# Substitutions in a minibinder against a Rieske domain

The target is a Rieske 2Fe-2S domain-containing protein from Spongiibacteraceae.

Target sequence: MQLVIESDGKRELIETPELKPETSVQIDAFKKDLLVVKDASGEVYAIENYCPHAIQKLADGEVIGSMIKCKKHGAVFSLVDGRCIGNERIGNLNKYSVSEVDGAIIIKL

Starting binder: GGAGNNPPLTAAQRVHIARALKRVVESMPQARRQGKAEEHDRILQQMMQAVLDRDFARFLRLEQRAIDLLQ

This is the structural model for those sequences.
């Protein structure tokens, strides 16, 4: 899987194994800790690798359909809109723009 | 039923869930325009809980309720 991470007109090219549905990969780019997640339908999302609820990486969390569950406290977030399920007091996932061009996945920070 | 008594969701069911949740989330602007945002969000939250409970039949009924709400 070819990733192109874009930030302020600069590009970083990263090769990873192809993601299976409902899995994720942690990526360091432009001093950011990113989590690239493939949902059950094959849609790809890019988020900051932190749970909004606690100081906890999301990389250890379970991906279920189009949701991700934080391991530590069990908070569940929609990958589609970033919101915490059932708790508006918890902030949203920090999502980045994702598109596909010529088989490459473009992530804009 | 509870998650302990329900079998794991199949891959096909999880694909349907991902697509359905995306459609329901994307219809929130329509729900707001119709003054139905609170009920629409409540259904969406229940749909996601049904996934955690591995209750696909309930998920489908809630999906239909979300569609019907905005008709």
């Amino acid at each position: 899987m070819q990733l192109v991470i874009e930030s302020d007109g600069k590009r970083e090219l990263i090769e990873t194994p192809e993601l299976k549905p409902e899995t994720s990969v942690q990526i360091d780019a432009f001093k950011k800790d990113l989590l690239v997640v493939k949902d059950a339908s094959g849609e790809v999302y890019a988020i900051e690798n932190y749970c909004p609820h606690a100081i906890q990486k999301l990389a250890d969390g379970e991906v279920i359909g189009s949701m991700i569950k934080c391991k530590k406290h069990g908070a569940v977030f929609s990958l589609v809109d970033g919101r915490c399920i059932g708790n508006e007091r918890i902030g949203n996932l920090n999502k980045y723009s994702v598109s596909e061009v010529d088989g490459a996945i473009i992530i804009k920070l | 039923g509870g998650a302990g008594n329900n079998p794991p969701l199949t891959a096909a069911q999880r694909v349907h869930i991902a697509r359905a949740l995306k459609r329901v989330v994307e219809s929130m602007p329509q729900a707001r325009r119709q003054g139905k945002a609170e009920e629409h969000d409540r259904i969406l939250q229940q749909m996601m809980q049904a996934v955690l409970d591995r209750d696909f039949a309930r998920f489908l009924r809630l999906e239909q309720r979300a569609i019907d709400l905005l008709q």

All structures here are computed, and every effect on binding is a prediction drawn from them rather than a measurement.

## Trial 1: L21M and V51P

The binder changes from L to M at position 21, in helix 1, and V to P at position 51, in helix 2. L21 grazes the target's S66, and V51 rests on its M67. Could these substitutions give the binder a tighter hold?

Prediction: No, the hold stays similar, and the starting design remains the incumbent.

M21 brushes the target's S66 and V80, while P51 only skims M67. One marginal hydrophobic contact seems to replace another at 21, and even proline, usually awkward in a helix, appears tolerated at 51.

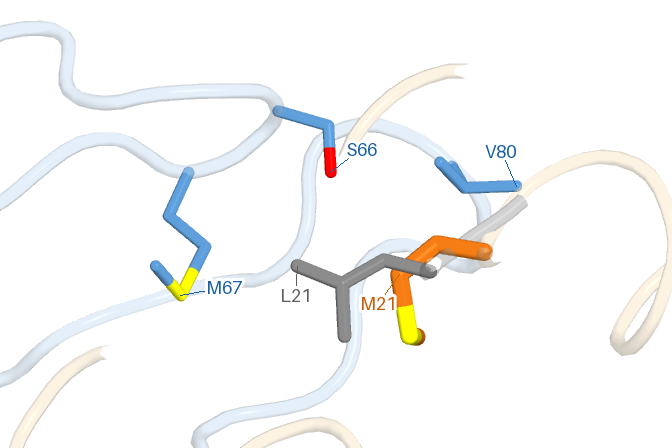
L to M at position 21 near the target's S66, M67 and V80, with the old side chain gray, the new one orange and target residues blue. Throughout, dashed lines are the polar contacts of just the one model drawn; the text follows the consensus of the predictions, so the two can differ.

## Trial 2: R14L and L52V

Next come R to L at position 14 and L to V at position 52. R14, in helix 1, lies against the target's E22 and forms a salt bridge with it; L52, in helix 2, meets the target's V76. Is this variant likely to gain or lose affinity?

Prediction: Likely to lose a great deal of affinity.

No reliable complex emerges, so there are no new contacts to read. Leucine cannot pair with a carboxylate and valine has less reach, and either could matter.

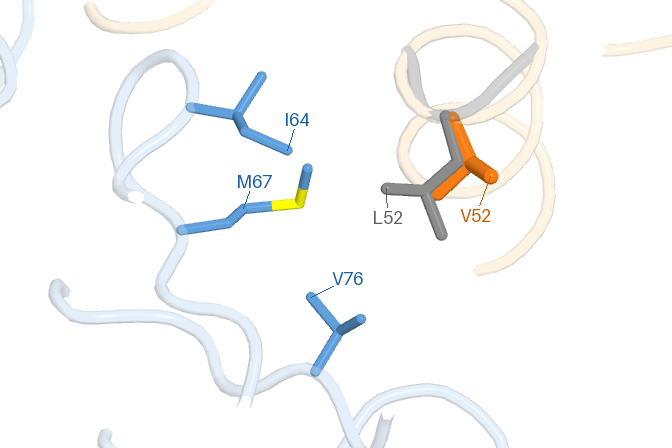
L to V at position 52, laid onto the incumbent's pose beside the target's I64, M67 and V76.

## Trial 3: R14K and A18I

Both substitutions fall in helix 1: R to K at position 14 and A to I at position 18. R14 pairs with the target's E22, and A18 sits against its loop residue G65. Do they strengthen or weaken the complex?

Prediction: They weaken it greatly.

The binder's placement becomes uncertain. Lysine keeps the charge, so crowding by isoleucine, where alanine lies close to the target's backbone, is a plausible but unproven cause.

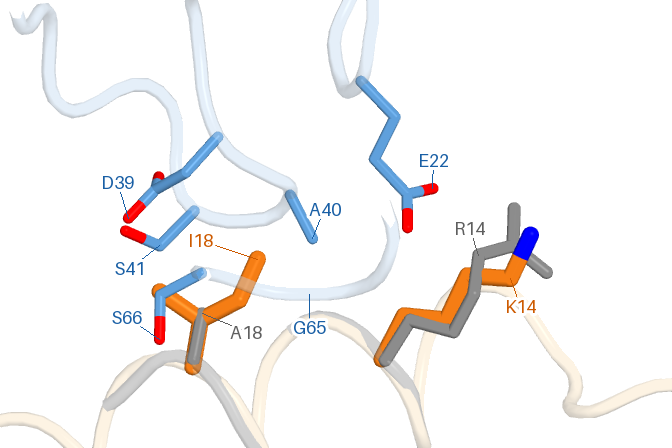
A to I at position 18 and R to K at position 14, laid onto the incumbent's pose near the target's E22, A40, G65 and S66.

## Trial 4: L21V, L44W and L52F

Three leucines change: L to V at position 21, L to W at position 44 and L to F at position 52. L21 grazes the target's S66, L44 in helix 2 grazes its R83, and L52 meets its V76. What is the effect on affinity?

Prediction: Affinity decreases sharply.

V21 reaches the target's V80 and W44 lies against D81 and R83, but F52 finds no lasting partner. A large ring beside charged residues may be poor compensation for the lost hydrophobic contact with V76.

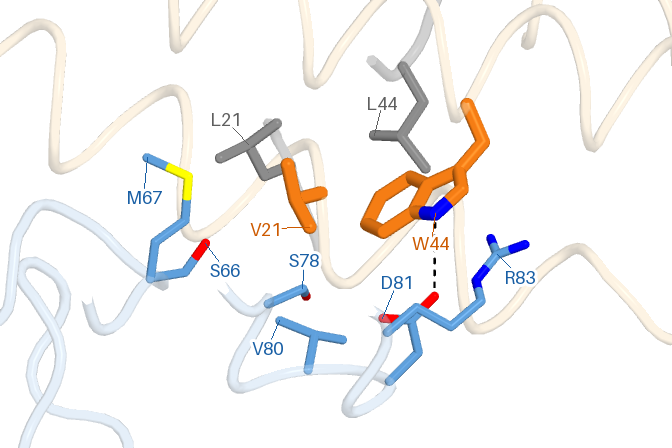
L to W at position 44 and L to V at position 21, with the target's S66, V80, D81 and R83.

## Trial 5: R14Q and V15I

Take R to Q at position 14 and V to I at position 15. R14 bridges to the target's E22, and V15 covers its loop residues A40 and S41. Could this pair tighten the hold?

Prediction: No, a looser hold.

Q14 only skims the target's E22 and A40, I15 keeps just S41, and the binder's L52 leaves V76. Glutamine probably falls short because it supplies neither the salt bridge nor close packing in its place.

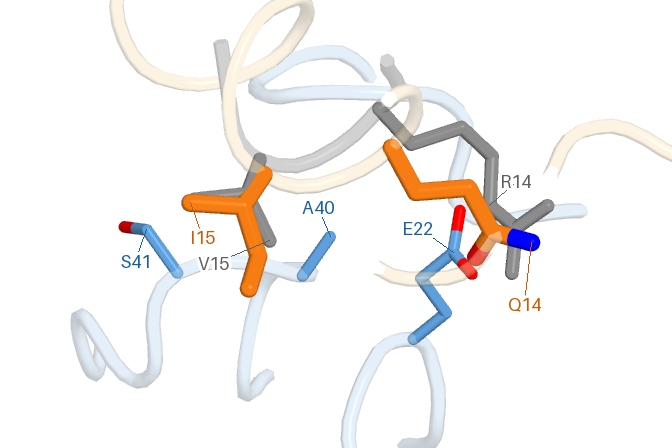
R to Q at position 14 and V to I at position 15, with the target's E22, A40 and S41.

## Trial 6: L21E and R65Q

Now consider L to E at position 21 and R to Q at position 65. L21 has only slight contact with the target's S66, and R65, in helix 3, has no consistent partner on the target. Is affinity likely to rise or fall?

Prediction: Likely to rise. This variant becomes the incumbent, carrying both substitutions forward.

E21 hydrogen-bonds to the backbone and side chain of the target's S66 and lies against M67. The binder's Q45 settles onto G86, and its M48 meets V76 as L52 lets go. Q65 stays off the interface, so a carboxylate satisfying the loop's polar groups is the likelier explanation, although the substitutions are not tested apart.

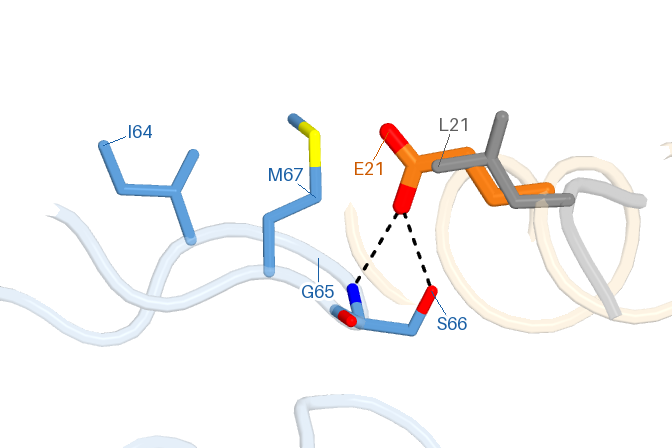
L to E at position 21, with the target's I64, G65, S66 and M67.

## Trial 7: V15A and E21R

The incumbent receives V to A at position 15 and E to R at position 21. V15 now rests on the target's S41, while E21 bonds to its S66 and touches M67. Does the complex grow stronger or weaker?

Prediction: Much weaker.

A15 shifts to the target's A40, and R21 hydrogen-bonds to S78 instead of S66. The binder's A18, Q45 and M48 lose G65, G86 and V76, respectively. Arginine cannot accept hydrogen bonds as glutamate does, and the scattered losses suggest that the whole binder sits differently.

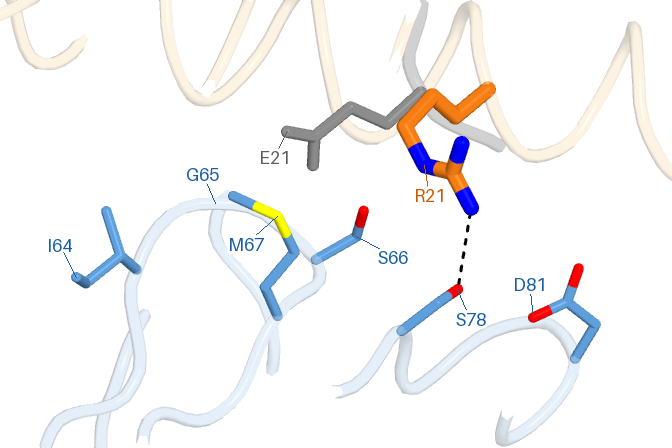
E to R at position 21, with the target's S66, M67, S78 and D81.

## Trial 8: E21S and L44M

Here the substitutions are E to S at position 21 and L to M at position 44. E21 engages the target's S66 and M67, and L44 now lies on its I85. How does affinity respond?

Prediction: Affinity decreases.

S21 merely brushes the target's S66 and V80, and M44 leaves I85 to skim D81 and R83. Some contacts appear elsewhere, but the binder's Q45 loses G86 and its M48 loses V76. Serine is probably too short to keep the hydrogen bonds, and the lost I85 contact may add to the cost.

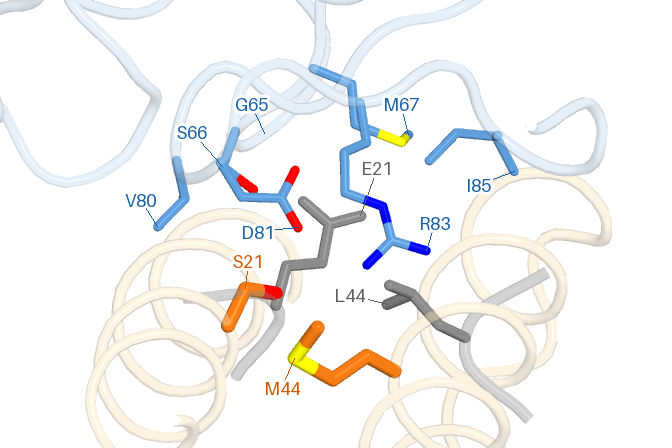
E to S at position 21 and L to M at position 44, with the target's S66, V80, D81, R83 and I85.

## Trial 9: K22L and L44F

Consider K to L at position 22, in helix 1, with L to F at position 44. K22 forms a salt bridge with the target's E43 and leans on V80; L44 meets the target's I85. Could they give a tighter hold?

Prediction: No, a far looser hold.

L22 hardly reaches the target's V80, and F44 grazes S78, D81 and R83. The binder's E21 also loses M67 and its bond to the S66 backbone. The missing charge pair and a ring that fails to settle on I85 may both contribute.

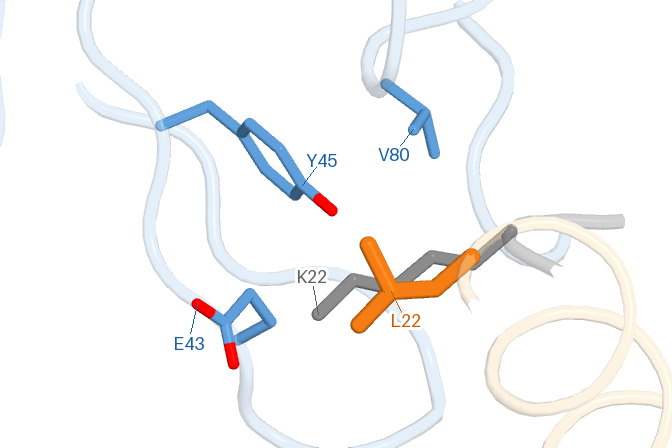
K to L at position 22, with the target's E43, Y45 and V80.

## Trial 10: A18K and E21G

This variant has A to K at position 18 and E to G at position 21. A18 nestles against the target's G65 and S66, and E21 bonds to the same loop. Is it likely to gain or lose affinity?

Prediction: Likely to lose affinity heavily.

The computation gives no trustworthy arrangement. Lysine may be too large for alanine's space, while glycine removes the side chain that bonds to the loop and tends to destabilize helices.

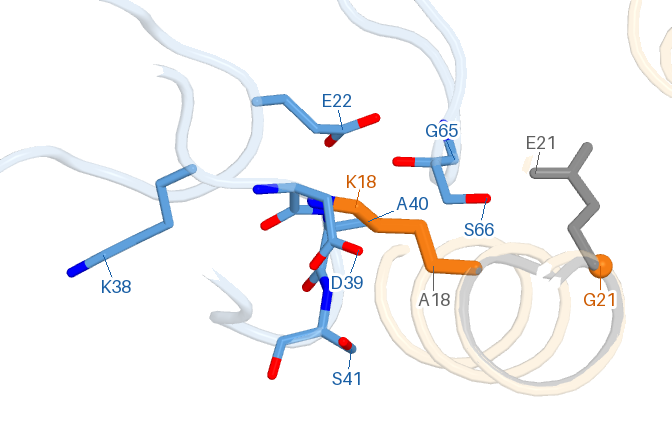
A to K at position 18 and E to G at position 21, laid onto the incumbent's pose near the target's D39, A40, G65 and S66.

## Trial 11: E21D and E26D

Two helix 1 acids shorten: E to D at position 21 and E to D at position 26. E21 engages the target's S66 and M67, whereas E26 only grazes its V80. Does this strengthen or weaken the complex?

Prediction: It does neither appreciably, and the incumbent stays.

D21 keeps a hydrogen bond to the target's S66 but gives up the backbone bond and M67. D26 has no regular partner, and small gains and losses occur elsewhere. A shorter carboxylate appears adequate in this combination.

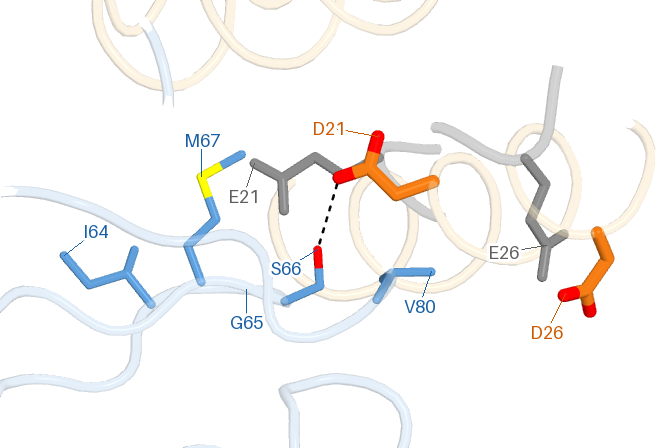
E to D at positions 21 and 26, with the target's S66, M67 and V80.

## Trial 12: R19K and E21D

Now R to K at position 19 accompanies E to D at position 21. R19, in helix 1, lies on the target's S41, and E21 holds its S66 and M67. What happens to affinity?

Prediction: Affinity decreases.

K19 still meets the target's S41 and D21 still bonds to S66, although the binder's A18 slips off S66. The contrast with trial 11 casts suspicion on lysine, but position 26 also differs, and the contacts explain little.

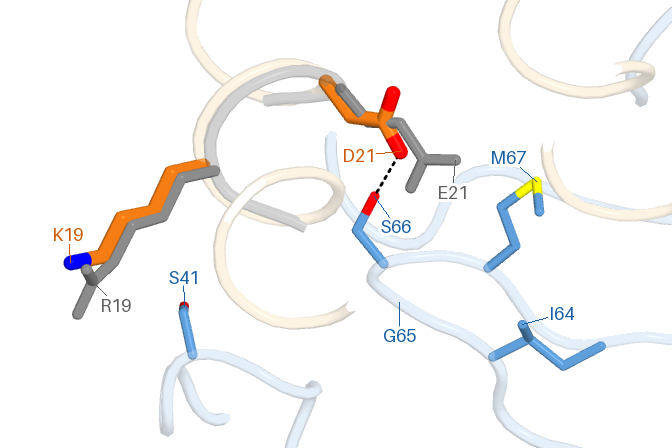
E to D at position 21 and R to K at position 19, with the target's S41, S66 and M67.

## Trial 13: R14Y, V15I and D41N

The substitutions are R to Y at position 14, V to I at position 15 and D to N at position 41. R14 forms a salt bridge with the target's E22, V15 touches its S41, and D41, in helix 2, forms a salt bridge with its R83. Could these tighten the hold?

Prediction: Yes, a tighter hold. All three pass into the new incumbent.

Y14 lies against the target's E22, I15 keeps S41, and N41 hydrogen-bonds to R83, which now has the binder's like-charged R32 nearby. Neither salt bridge seems essential. I15 also appears in the weaker trial 5 variant, which points toward tyrosine's broad packing surface or the neutral asparagine without separating them.

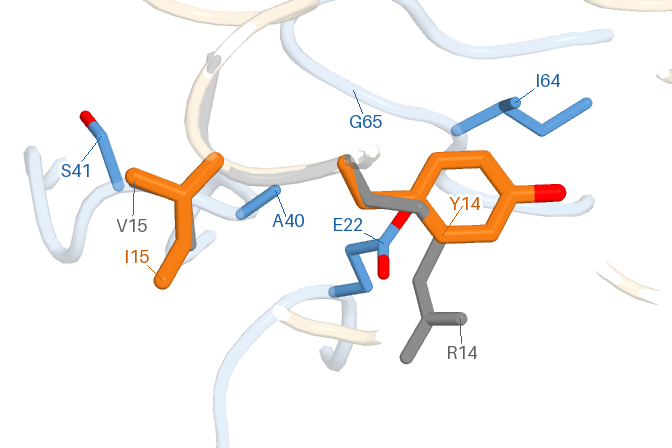
R to Y at position 14 and V to I at position 15, with the target's E22, S41 and I64.

## Trial 14: E21F and E26T

Take E to F at position 21 and E to T at position 26. E21 bonds to the target's S66 and touches M67, and E26 skims its V80. Is a gain or a loss of affinity more likely?

Prediction: A large loss is likely.

F21 keeps the target's M67 but makes no hydrogen bonds, and T26 has no stable contact. Packing alone apparently cannot replace the carboxylate's hold on S66.

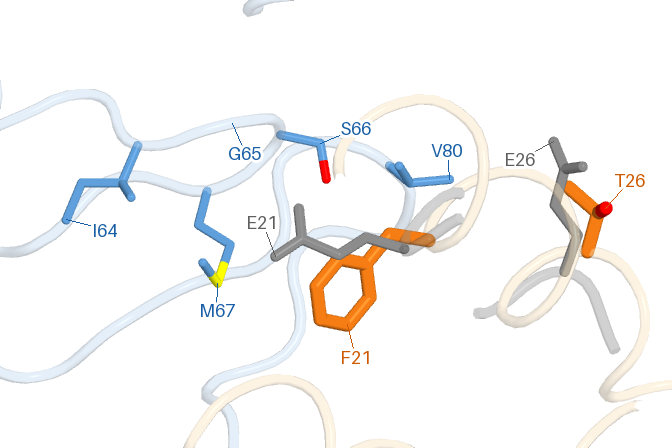
E to F at position 21 and E to T at position 26, with the target's S66, M67 and V80.

## Trial 15: Q45L and M48V

Helix 2 receives Q to L at position 45 and M to V at position 48. Q45 rests on the target's G86, and M48 spans its M67, V76 and I85. Do they strengthen or weaken the complex?

Prediction: They strengthen it, and both join the incumbent.

L45 covers the target's I85 as well as G86, while V48 keeps V76 and I85 but releases M67. Together they plausibly form a closer-fitting nonpolar surface around I85.

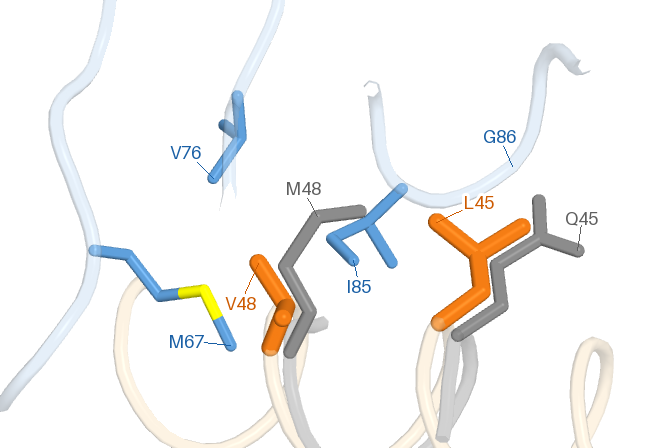
M to V at position 48 and Q to L at position 45, with the target's M67, V76, I85 and G86.

## Trial 16: A18Y and R32E

Consider A to Y at position 18 and R to E at position 32, both in helix 1. A18 fits against the target's A40, G65 and S66, and R32 sits near its like-charged R83. What is the effect on affinity?

Prediction: Affinity decreases steeply.

No dependable binding arrangement is found. Reversing the charge should relieve repulsion, so tyrosine's bulk is the stronger suspect, in keeping with isoleucine and lysine at this position.

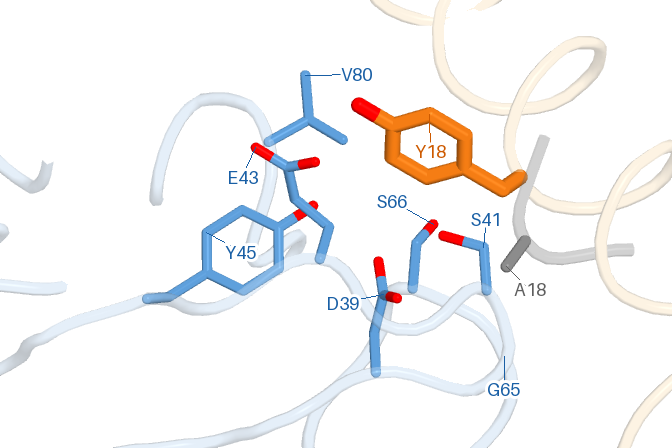
A to Y at position 18, laid onto the incumbent's pose near the target's D39, S41, G65 and S66.

## The final design

The best design comes from trial 15 and is predicted, with a confidently modelled interface, to bind far better than the start. It carries Y14, I15, E21, N41, L45, V48 and Q65.

Final binder: GGAGNNPPLTAAQYIHIARAEKRVVESMPQARRQGKAEEHNRILLQMVQAVLDRDFARFLRLEQQAIDLLQ

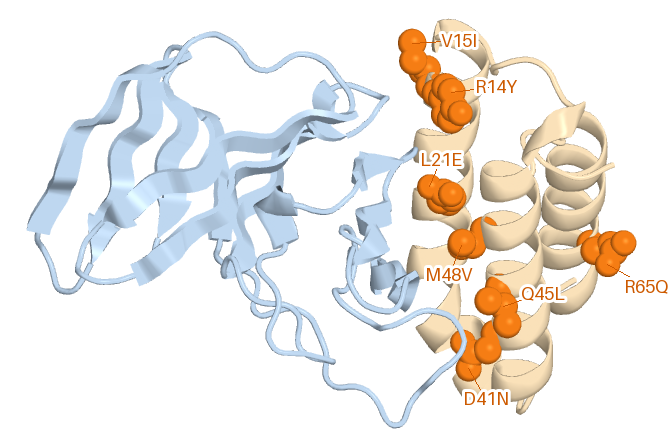
The whole final complex, with the target pale blue, the binder pale orange and side chains that differ from the start as orange spheres.

## What this target wants from a binder

On binder helix 1, the predictions favor a small residue at 18, against the target's A40, G65 and S66, and a carboxylate at 21, preferably glutamate, to hydrogen-bond with S66. Tyrosine at 14 suits the target's E22 and I64, isoleucine at 15 covers S41, and the binder's K22 and V25 rest on V80.

On helix 2, they favor aliphatic side chains at 44, 45 and 48 around the target's I85, G86 and V76, with asparagine at 41 as a polar partner for R83.

They argue against bulk at binder position 18, aromatic rings or methionine at 44, leucine at 22, and trading the acid at 21 for a basic, aromatic or very small residue. Because every trial combines substitutions, each of these preferences is an inference.